# Mutations in a minibinder against a Bacteroidales thioredoxin domain-containing protein

The target was a thioredoxin domain-containing protein from Bacteroidales.

Target sequence: MKKILLTLAAVMAFITVASAQDFPNVSVEDRSGKEIMTKELLGKPMIVSFWAITCKPCIMELNAMNDMYYDWLDEADFEIVAVSIDDARSSSRAKAMSSEWEFTCLYDVNQDMKRAMNVSLTPQTFIVDAEGNIVYSHSGYTPGSEVELFEKIKEIANE

Starting binder sequence: MARKMPDLNDPAEIARFFAARLAEIRADGGRGSRQRIRLLRRHVLRRYPENITPDVRALLAEYA

A model of the two together, with the target as the first chain:
């Protein structure tokens, strides 16, 4: 009996300790330059993808995800959030380059979100669950790996 | 912010989804809006061809 109780307590403690860092609540801009607070994004699982205007593999990844966006939404209830780390000088260019993307696009012009999520190099991708736990993190992009990313978030969304 | 995909067999849900998404794309603005609407139109036509109502078909024709 004591060994079973200790095992359950250890599992509960391990699950709590294994929880990823919390999704930050910082100010970013939407496409129109309106300020939003990032905790407003919570409510369903989301792919959060950091990109920059100089990042060719970022653009390749986000273009590939955009091509599949509606097909993926038919299979799972989630969102894609592309976050530009470009500063105010480059923000108009970032907005122009992302103007065809169907998913949520945000602009971290003050780089507060970049800092809060410890992003140094792009591409950097996270999966955040509906409660704001960061449950997956990956740097870089290889063509085709966006499919694995979708399978991961589909599993979370359909739990 | 959250997008809810329609029931494949419910034309009213398809119409509401398409109209709501168009409103979001128009509110966002930008030169990419036509391409975003083309992608949405392509998806609706490919995914729900037999359940498109006259109202949705008329709306889709504006973006042909």
């Amino acid at each position: 009996m004591k060994k079973i109780l200790l095992t359950l307590a250890a599992v509960m403690a391990f699950i709590t300790v294994a929880s990823a860092q919390d999704f930050p609540n910082v100010s970013v801009e939407d496409r129109s330059g309106k300020e939003i607070m990032t905790k407003e994004l919570l409510g369903k699982p989301m792919i959060v993808s950091f990109w920059a205007i100089t990042c060719k593999p970022c653009i390749m990844e986000l273009n590939a995800m955009n091509d599949m966006y509606y097909d993926w939404l038919d299979e799972a209830d989630f969102e894609i959030v592309a976050v530009s780390i470009d500063d105010a000088r480059s923000s108009s260019r970032a907005k122009a380059m992302s103007s065809e993307w169907e998913f949520t696009c945000l602009y971290d012009v003050n780089q507060d979100m970049k800092r809060a999520m410890n992003v140094s190099l792009t591409p950097q991708t996270f999966i955040v669950d509906a409660e704001g736990n960061i449950v997956y993190s990956h740097s870089g992009y290889t063509p085709g790996s966006e499919v694995e990313l979708f399978e991961k978030i589909k599993e979370i969304a359909n739990e | 912010m959250a997008r809810k995909m329609p029931d494949l067999n419910d034309p009213a849900e398809i119409a509401r989804f398409f109209a709501a998404r168009l409103a979001e794309i128009r509110a966002d603005g930008g030169r990419g809006s036509r391409q975003r609407i083309r992608l949405l139109r392509r998806h609706v036509l490919r995914r729900y061809p037999e359940n498109i109502t006259p109202d949705v078909r008329a709306l889709l024709a504006e973006y042909a």

All structures and outcomes described here were computed predictions, not laboratory measurements.

## Trial 1: R31P

The binder mutation R31P was predicted to be advantageous over the starting design, and the variant became the reference. In the loop before helix 2, arginine had only grazed target A96 and S99, whereas proline rested against S99. Its ring may also have steadied the entry into the helix.

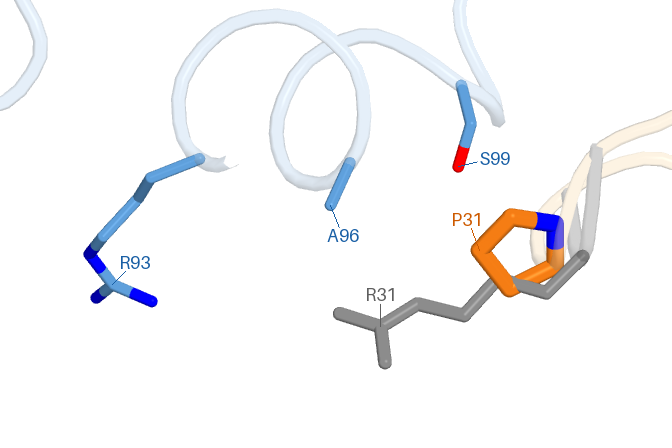
Binder R31P, with the old side chain in gray, the new in orange, and target R93, A96 and S99 in blue. In every panel, a dashed line is a polar contact in that particular model; the text counts only contacts that most of the models share.

## Trial 2: I25R+R47M

I25R+R47M ranked far lower than the reference. Binder I25, in helix 1, had brushed target E102, and R47, in helix 2, had formed a salt bridge with target D74. The variant could not be placed reliably, and neither mutation could be singled out as the cause.

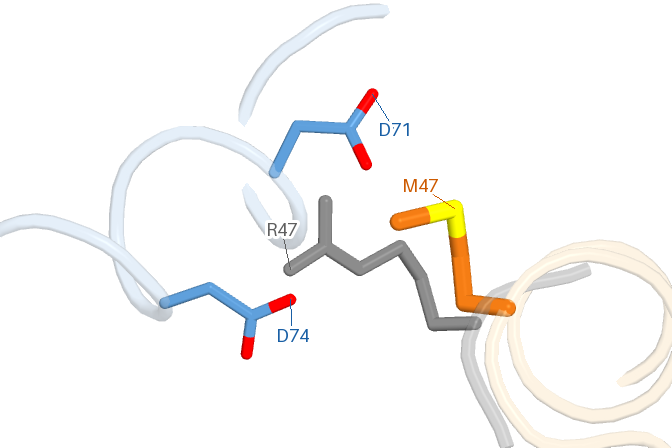
R47M, laid onto the earlier design's pose, with target D71 and D74.

## Trial 3: Q35A+H43N

Q35A+H43N brought a large predicted loss. In binder helix 2, Q35 had lain against target E100, while H43 had packed against target Y70 and D71 and hydrogen-bonded to D71 and D74. Asparagine might not reproduce those ring contacts, but no dependable model of the complex was available to check this.

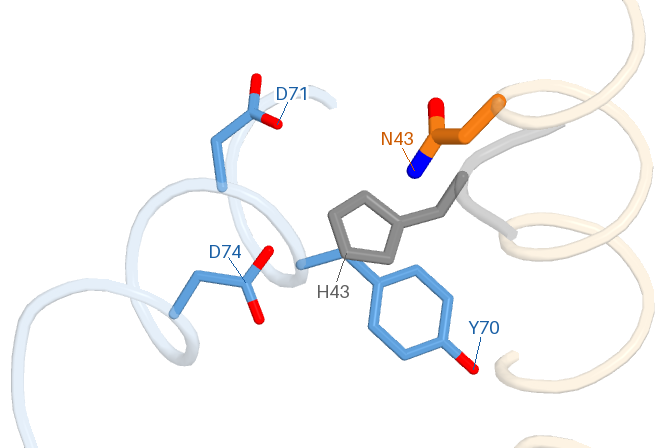
H43N with target Y70, D71 and D74.

## Trial 4: R47Y+Y48H

The R47Y+Y48H variant was predicted to bind more weakly. It gave up the arginine that paired with target D74 and altered the adjacent loop residue, which had only skimmed that aspartate. Its placement was uncertain, leaving the new contacts unknown.

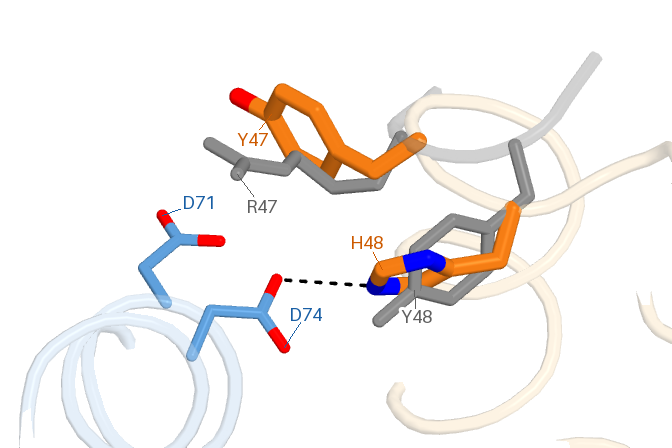
R47Y+Y48H with target D71 and D74.

## Trial 5: A2P+M5T

A2P+M5T was predicted to be damaging. In the binder's N-terminal loop, P2 made fuller contact with target K44 than alanine had. T5 hydrogen-bonded to the backbone of target L73 but lost methionine's packing against Y70 and L73, possibly a poor exchange on this nonpolar patch, although the mutations were not tested apart.

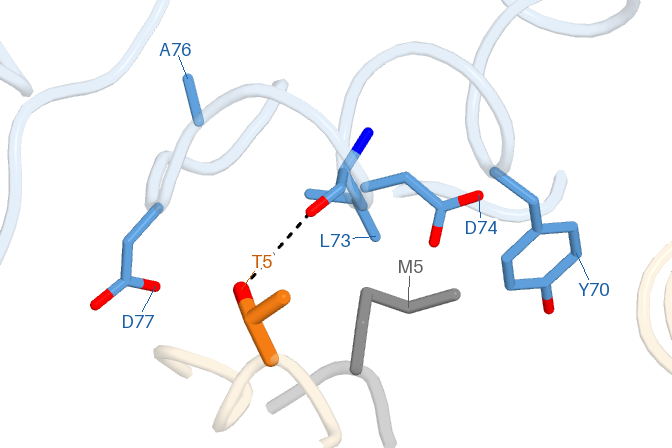
M5T with target Y70, L73, D74, A76 and D77.

## Trial 6: R47Y

R47Y alone ranked lower. A hydrogen bond to target D71 replaced the salt bridge to D74. Tyrosine thus caused a loss even without Y48H, perhaps because its bulky, rigid ring fitted poorly beside the two aspartates.

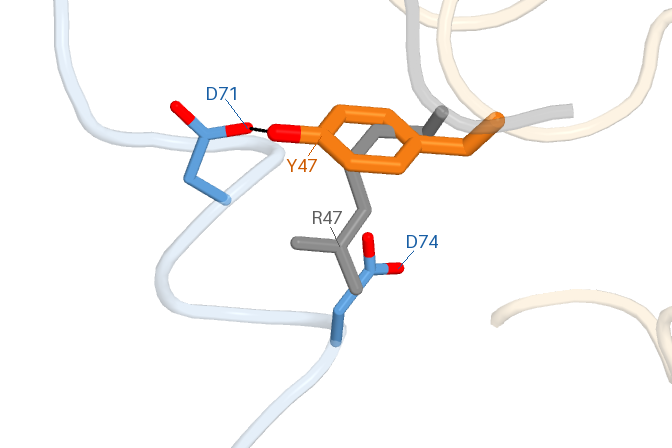
R47Y with target D71 and D74.

## Trial 7: A2D+H43V

The A2D+H43V variant was expected to be a weaker binder. D2 gained a salt bridge to target K44, while V43 still touched target Y70 but could not hydrogen-bond to D71 or D74. Binder R3 also lost its backbone hydrogen bond to K44, and binder R36 its packing against target W101. The new charge pair apparently did not offset these losses.

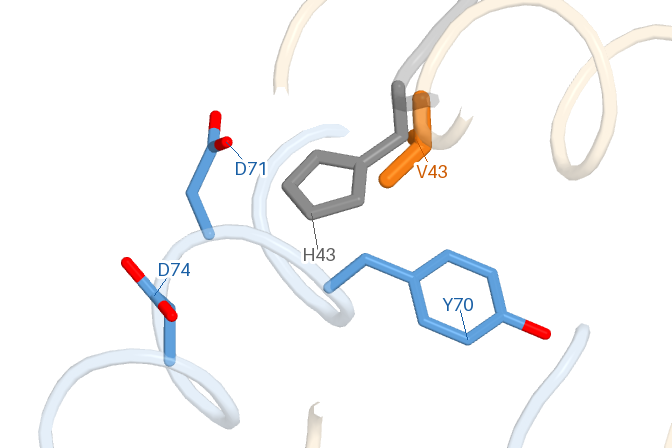
H43V with target Y70, D71 and D74.

## Trial 8: S33A+Q35A

S33A+Q35A gave a predicted gain and was carried into the reference. The local contacts did not explain it: binder position 33 still grazed target S99, and position 35 still met E100. Alanine's preference for helices may have stabilized helix 2, and binder R42 gained a hydrogen bond to the backbone of target D67. The result made H43N the likelier source of the loss in trial 3.

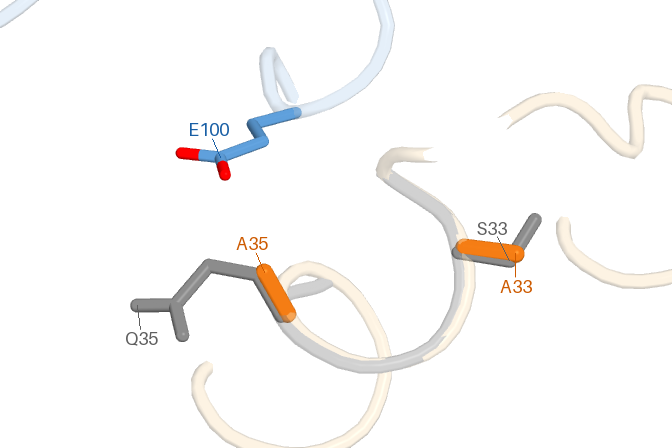
S33A+Q35A with target E100.

## Trial 9: H43R

H43R was predicted to be severely damaging. Histidine had fitted among target Y70, D71 and D74, whereas the arginine variant had no reliable bound arrangement. Positive charge might seem suited to two aspartates, but this site appeared to depend on histidine's shape and hydrogen-bond geometry.

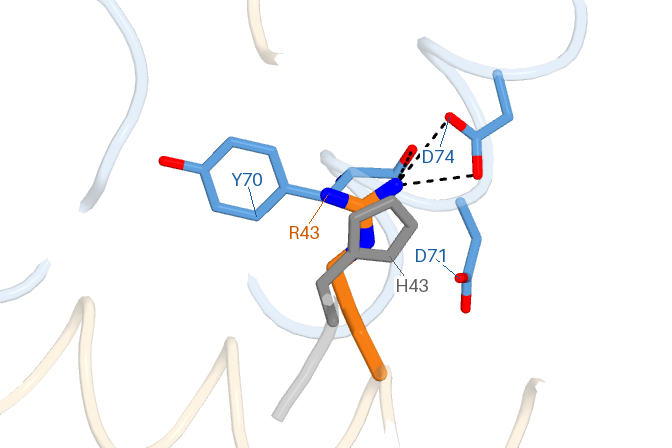
H43R with target Y70, D71 and D74.

## Trial 10: L40I

With L40I, the design was predicted to bind more weakly. This helix 2 position still met target Y70, and binder F18 joined it there. However, binder R21 lost its hydrogen bond to Y70, and binder M5 and D28 lost packing against target D74 and R31, respectively. Branching nearer the backbone may have shifted the fit around the tyrosine.

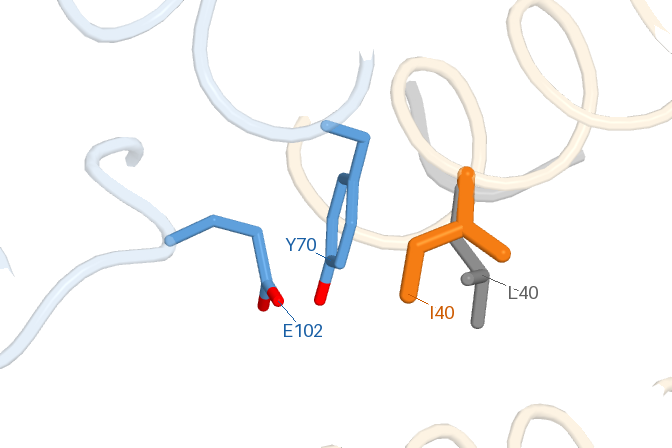
L40I with target Y70 and E102.

## Trial 11: R21I

R21I ranked far lower. From helix 1, arginine had hydrogen-bonded to target Y70 and the E102 backbone while pairing with the E102 carboxylate. Isoleucine merely lay against Y70. Binder M5 and F17 also lost contact with Y70, and binder R36 lost its salt bridge to E102, suggesting that R21 organized the surrounding interface.

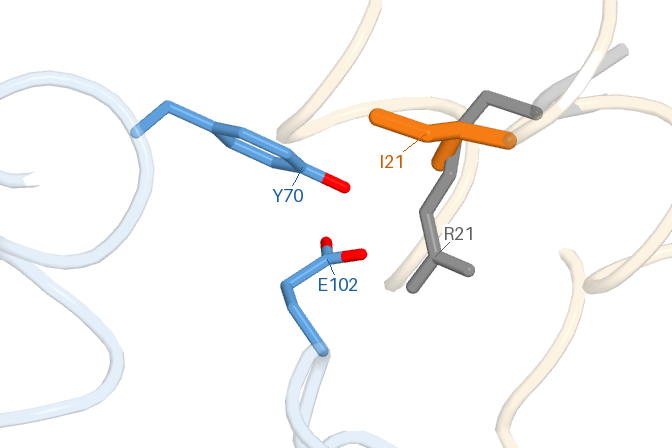
R21I with target Y70 and E102.

## Trial 12: A35T+H43F

A35T+H43F produced a predicted loss. Threonine kept alanine's contact with target E100. Phenylalanine packed against target Y70, D71 and D74 without histidine's hydrogen bonds, and binder M5 lost contact with D74. A ring alone seemed insufficient, though threonine's lower helix propensity could also have contributed.

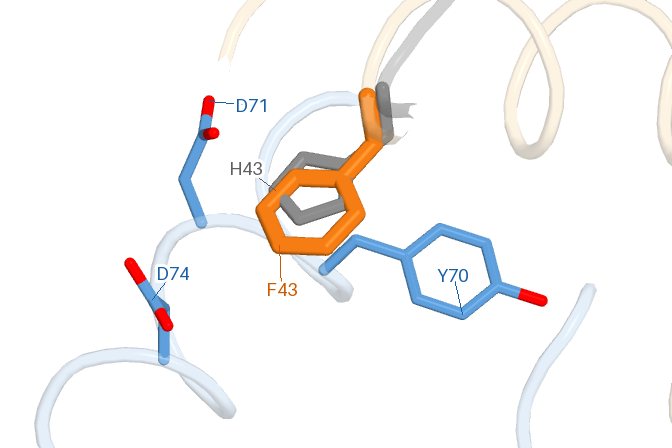
H43F with target Y70, D71 and D74.

## Trial 13: R3P+L8P

The R3P+L8P variant was predicted to bind much more tightly and became the reference. In the N-terminal loop, P3 stayed against target L73 but gave up arginine's hydrogen bond to Y69 and salt bridge to E79. Binder A2 now packed against L73 and E79 and used its backbone to hydrogen-bond to E79. Position 8 had no persistent target contact before or after. Either proline, or both, may have stiffened the loop in a favorable shape.

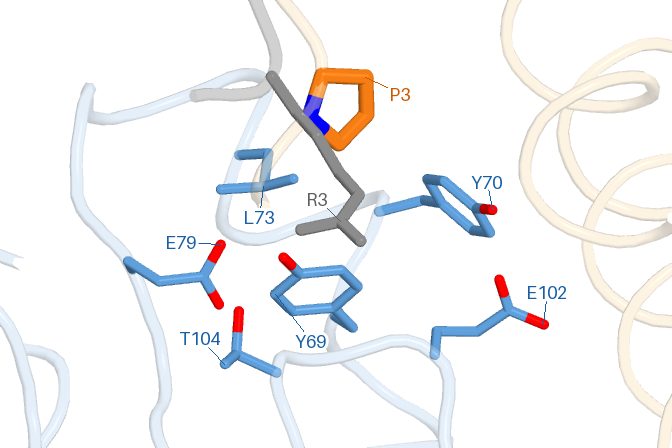
R3P with target Y69, Y70, L73, E79, E102 and T104.

## Trial 14: L39H

L39H was predicted to be tolerated, leaving the reference unchanged. In helix 2, leucine had packed against target N66, Y70 and E102; histidine met D67 and Y70 and hydrogen-bonded to E102. That bond may have been offset as binder R36 lost packing against target W101 and binder H43 lost its bond to target D74.

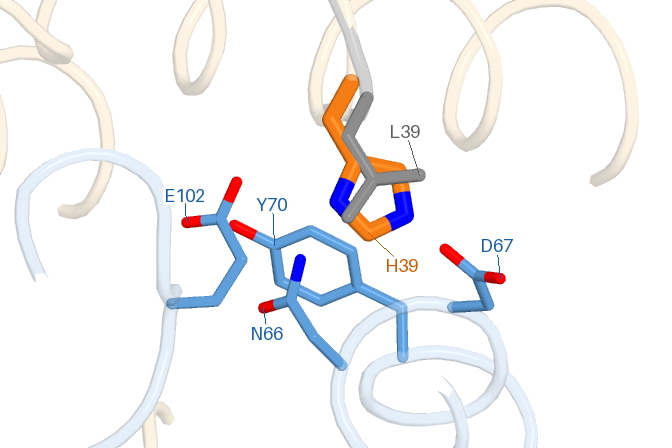
L39H with target N66, D67, Y70 and E102.

## Trial 15: L40P

The L40P variant was expected to be a far weaker binder. Leucine had rested on target Y70, and no trustworthy complex emerged with proline. Lacking a backbone amide hydrogen, proline probably disrupted the middle of helix 2.

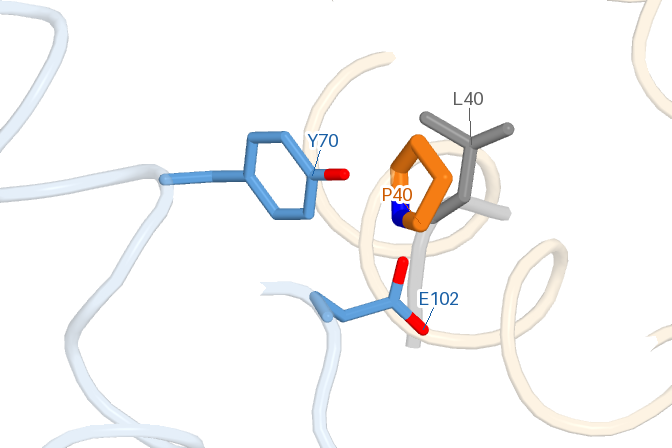
L40P with target Y70 and E102.

## Trial 16: R47V

R47V ranked about level with the reference and was not retained. The salt bridge to target D74 dwindled to a glancing contact, while binder Y48 gained a hydrogen bond to D74. The bridge therefore seemed dispensable, at least when a neighbor could engage the aspartate.

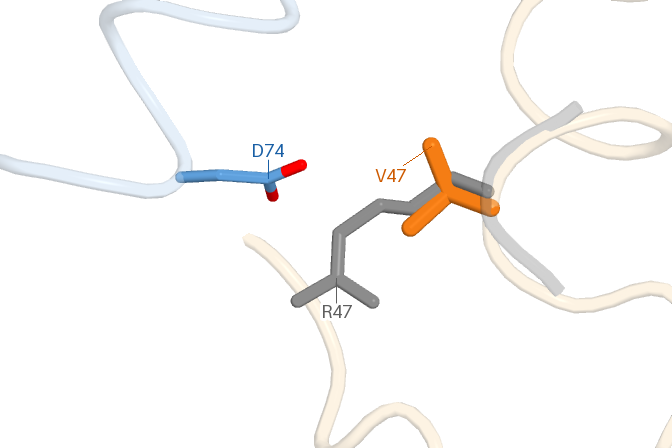
R47V with target D74.

## Trial 17: G32Y

G32Y brought neither a clear predicted gain nor a loss, so the reference stood. At the start of helix 2, packing against target S99 and E100 replaced glycine's backbone hydrogen bond to S99. Binder L39 gained contact with target D67, and binder Y48 a hydrogen bond to target D74. In apparent balance, binder A2 lost packing against target E79, and binder D28 lost its packing and salt bridge with target R31.

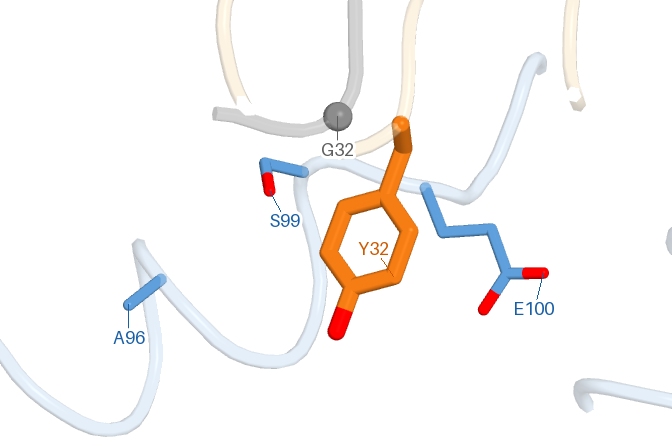
G32Y with target A96, S99 and E100.

## Trial 18: L39R

L39R was predicted to be tolerated but was not carried forward. Arginine preserved leucine's packing against target N66, Y70 and E102 and added salt bridges to D67 and E102. Any benefit may have been cancelled as binder R36 lost its packing and hydrogen bond with target W101, and binder A2 its packing against target E79.

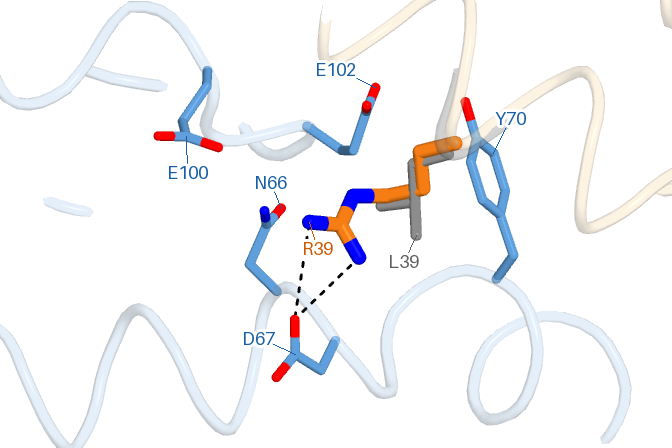
L39R with target N66, D67, Y70, E100 and E102.

## Trial 19: D28P+H43Q

D28P+H43Q led to a large predicted loss. Binder D28, in helix 1, had formed a salt bridge with target R31, and binder H43 had linked target Y70, D71 and D74. The variant's position on the target was unresolved. Proline may have distorted the helix, glutamine may have failed to replace the ring, or both.

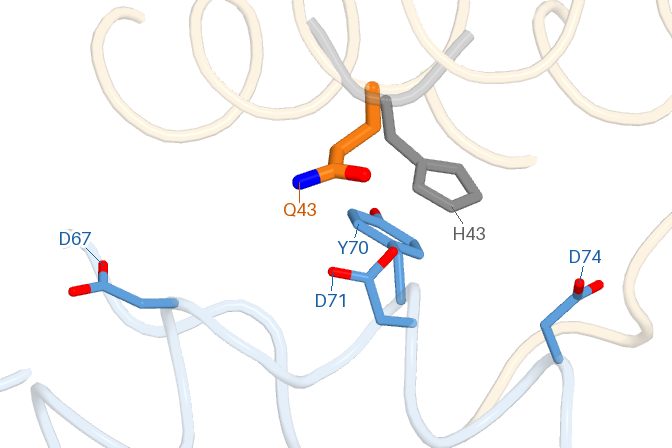
H43Q with target D67, Y70, D71 and D74.

## The resulting design: R3P+L8P+R31P+S33A+Q35A

The best design was the reference established in trial 13. It ranked far higher than the start, and its interface was predicted with confidence.

Final binder sequence: MAPKMPDPNDPAEIARFFAARLAEIRADGGPGARARIRLLRRHVLRRYPENITPDVRALLAEYA

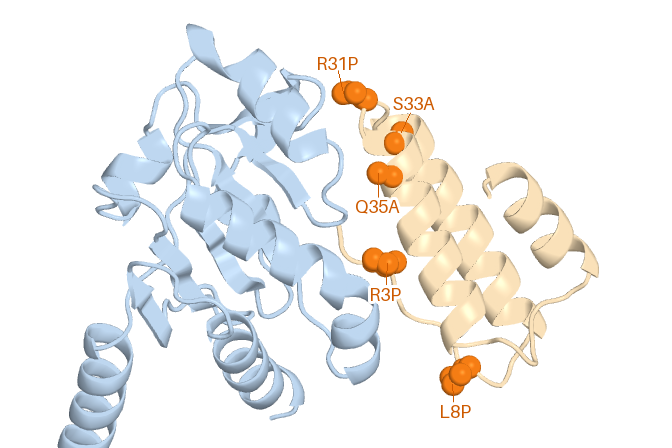
The whole final complex, with the target in pale blue, the binder in pale orange, and side chains that differ from the start as orange spheres.

## What this target wants from a binder

The predictions favored a binder that surrounded target Y70 with nonpolar side chains (M5, F17, L39 and L40) and met the nearby acids with well-placed polar groups. Arginine at binder position 21 tied target Y70 to E102, histidine at 43 combined ring packing with hydrogen bonds to target D71 and D74, and leucine at 40 outranked even isoleucine. Binder D28, R36, R42 and R46 added salt bridges to target R31, E102, D67 and D71, respectively, though none was tested alone.

At the edges, the predictions favored loop prolines (binder position 31, and 3 and 8 as a pair) and helical alanines (33 and 35 together). Positions 32, 39 and 47 allowed some latitude, accepting tyrosine, histidine or arginine, and valine, respectively.

They argued against replacing binder R21 or H43, and against isoleucine or proline at 40 and tyrosine at 47. Extra salt bridges brought no predicted gain where neighboring contacts were lost in exchange.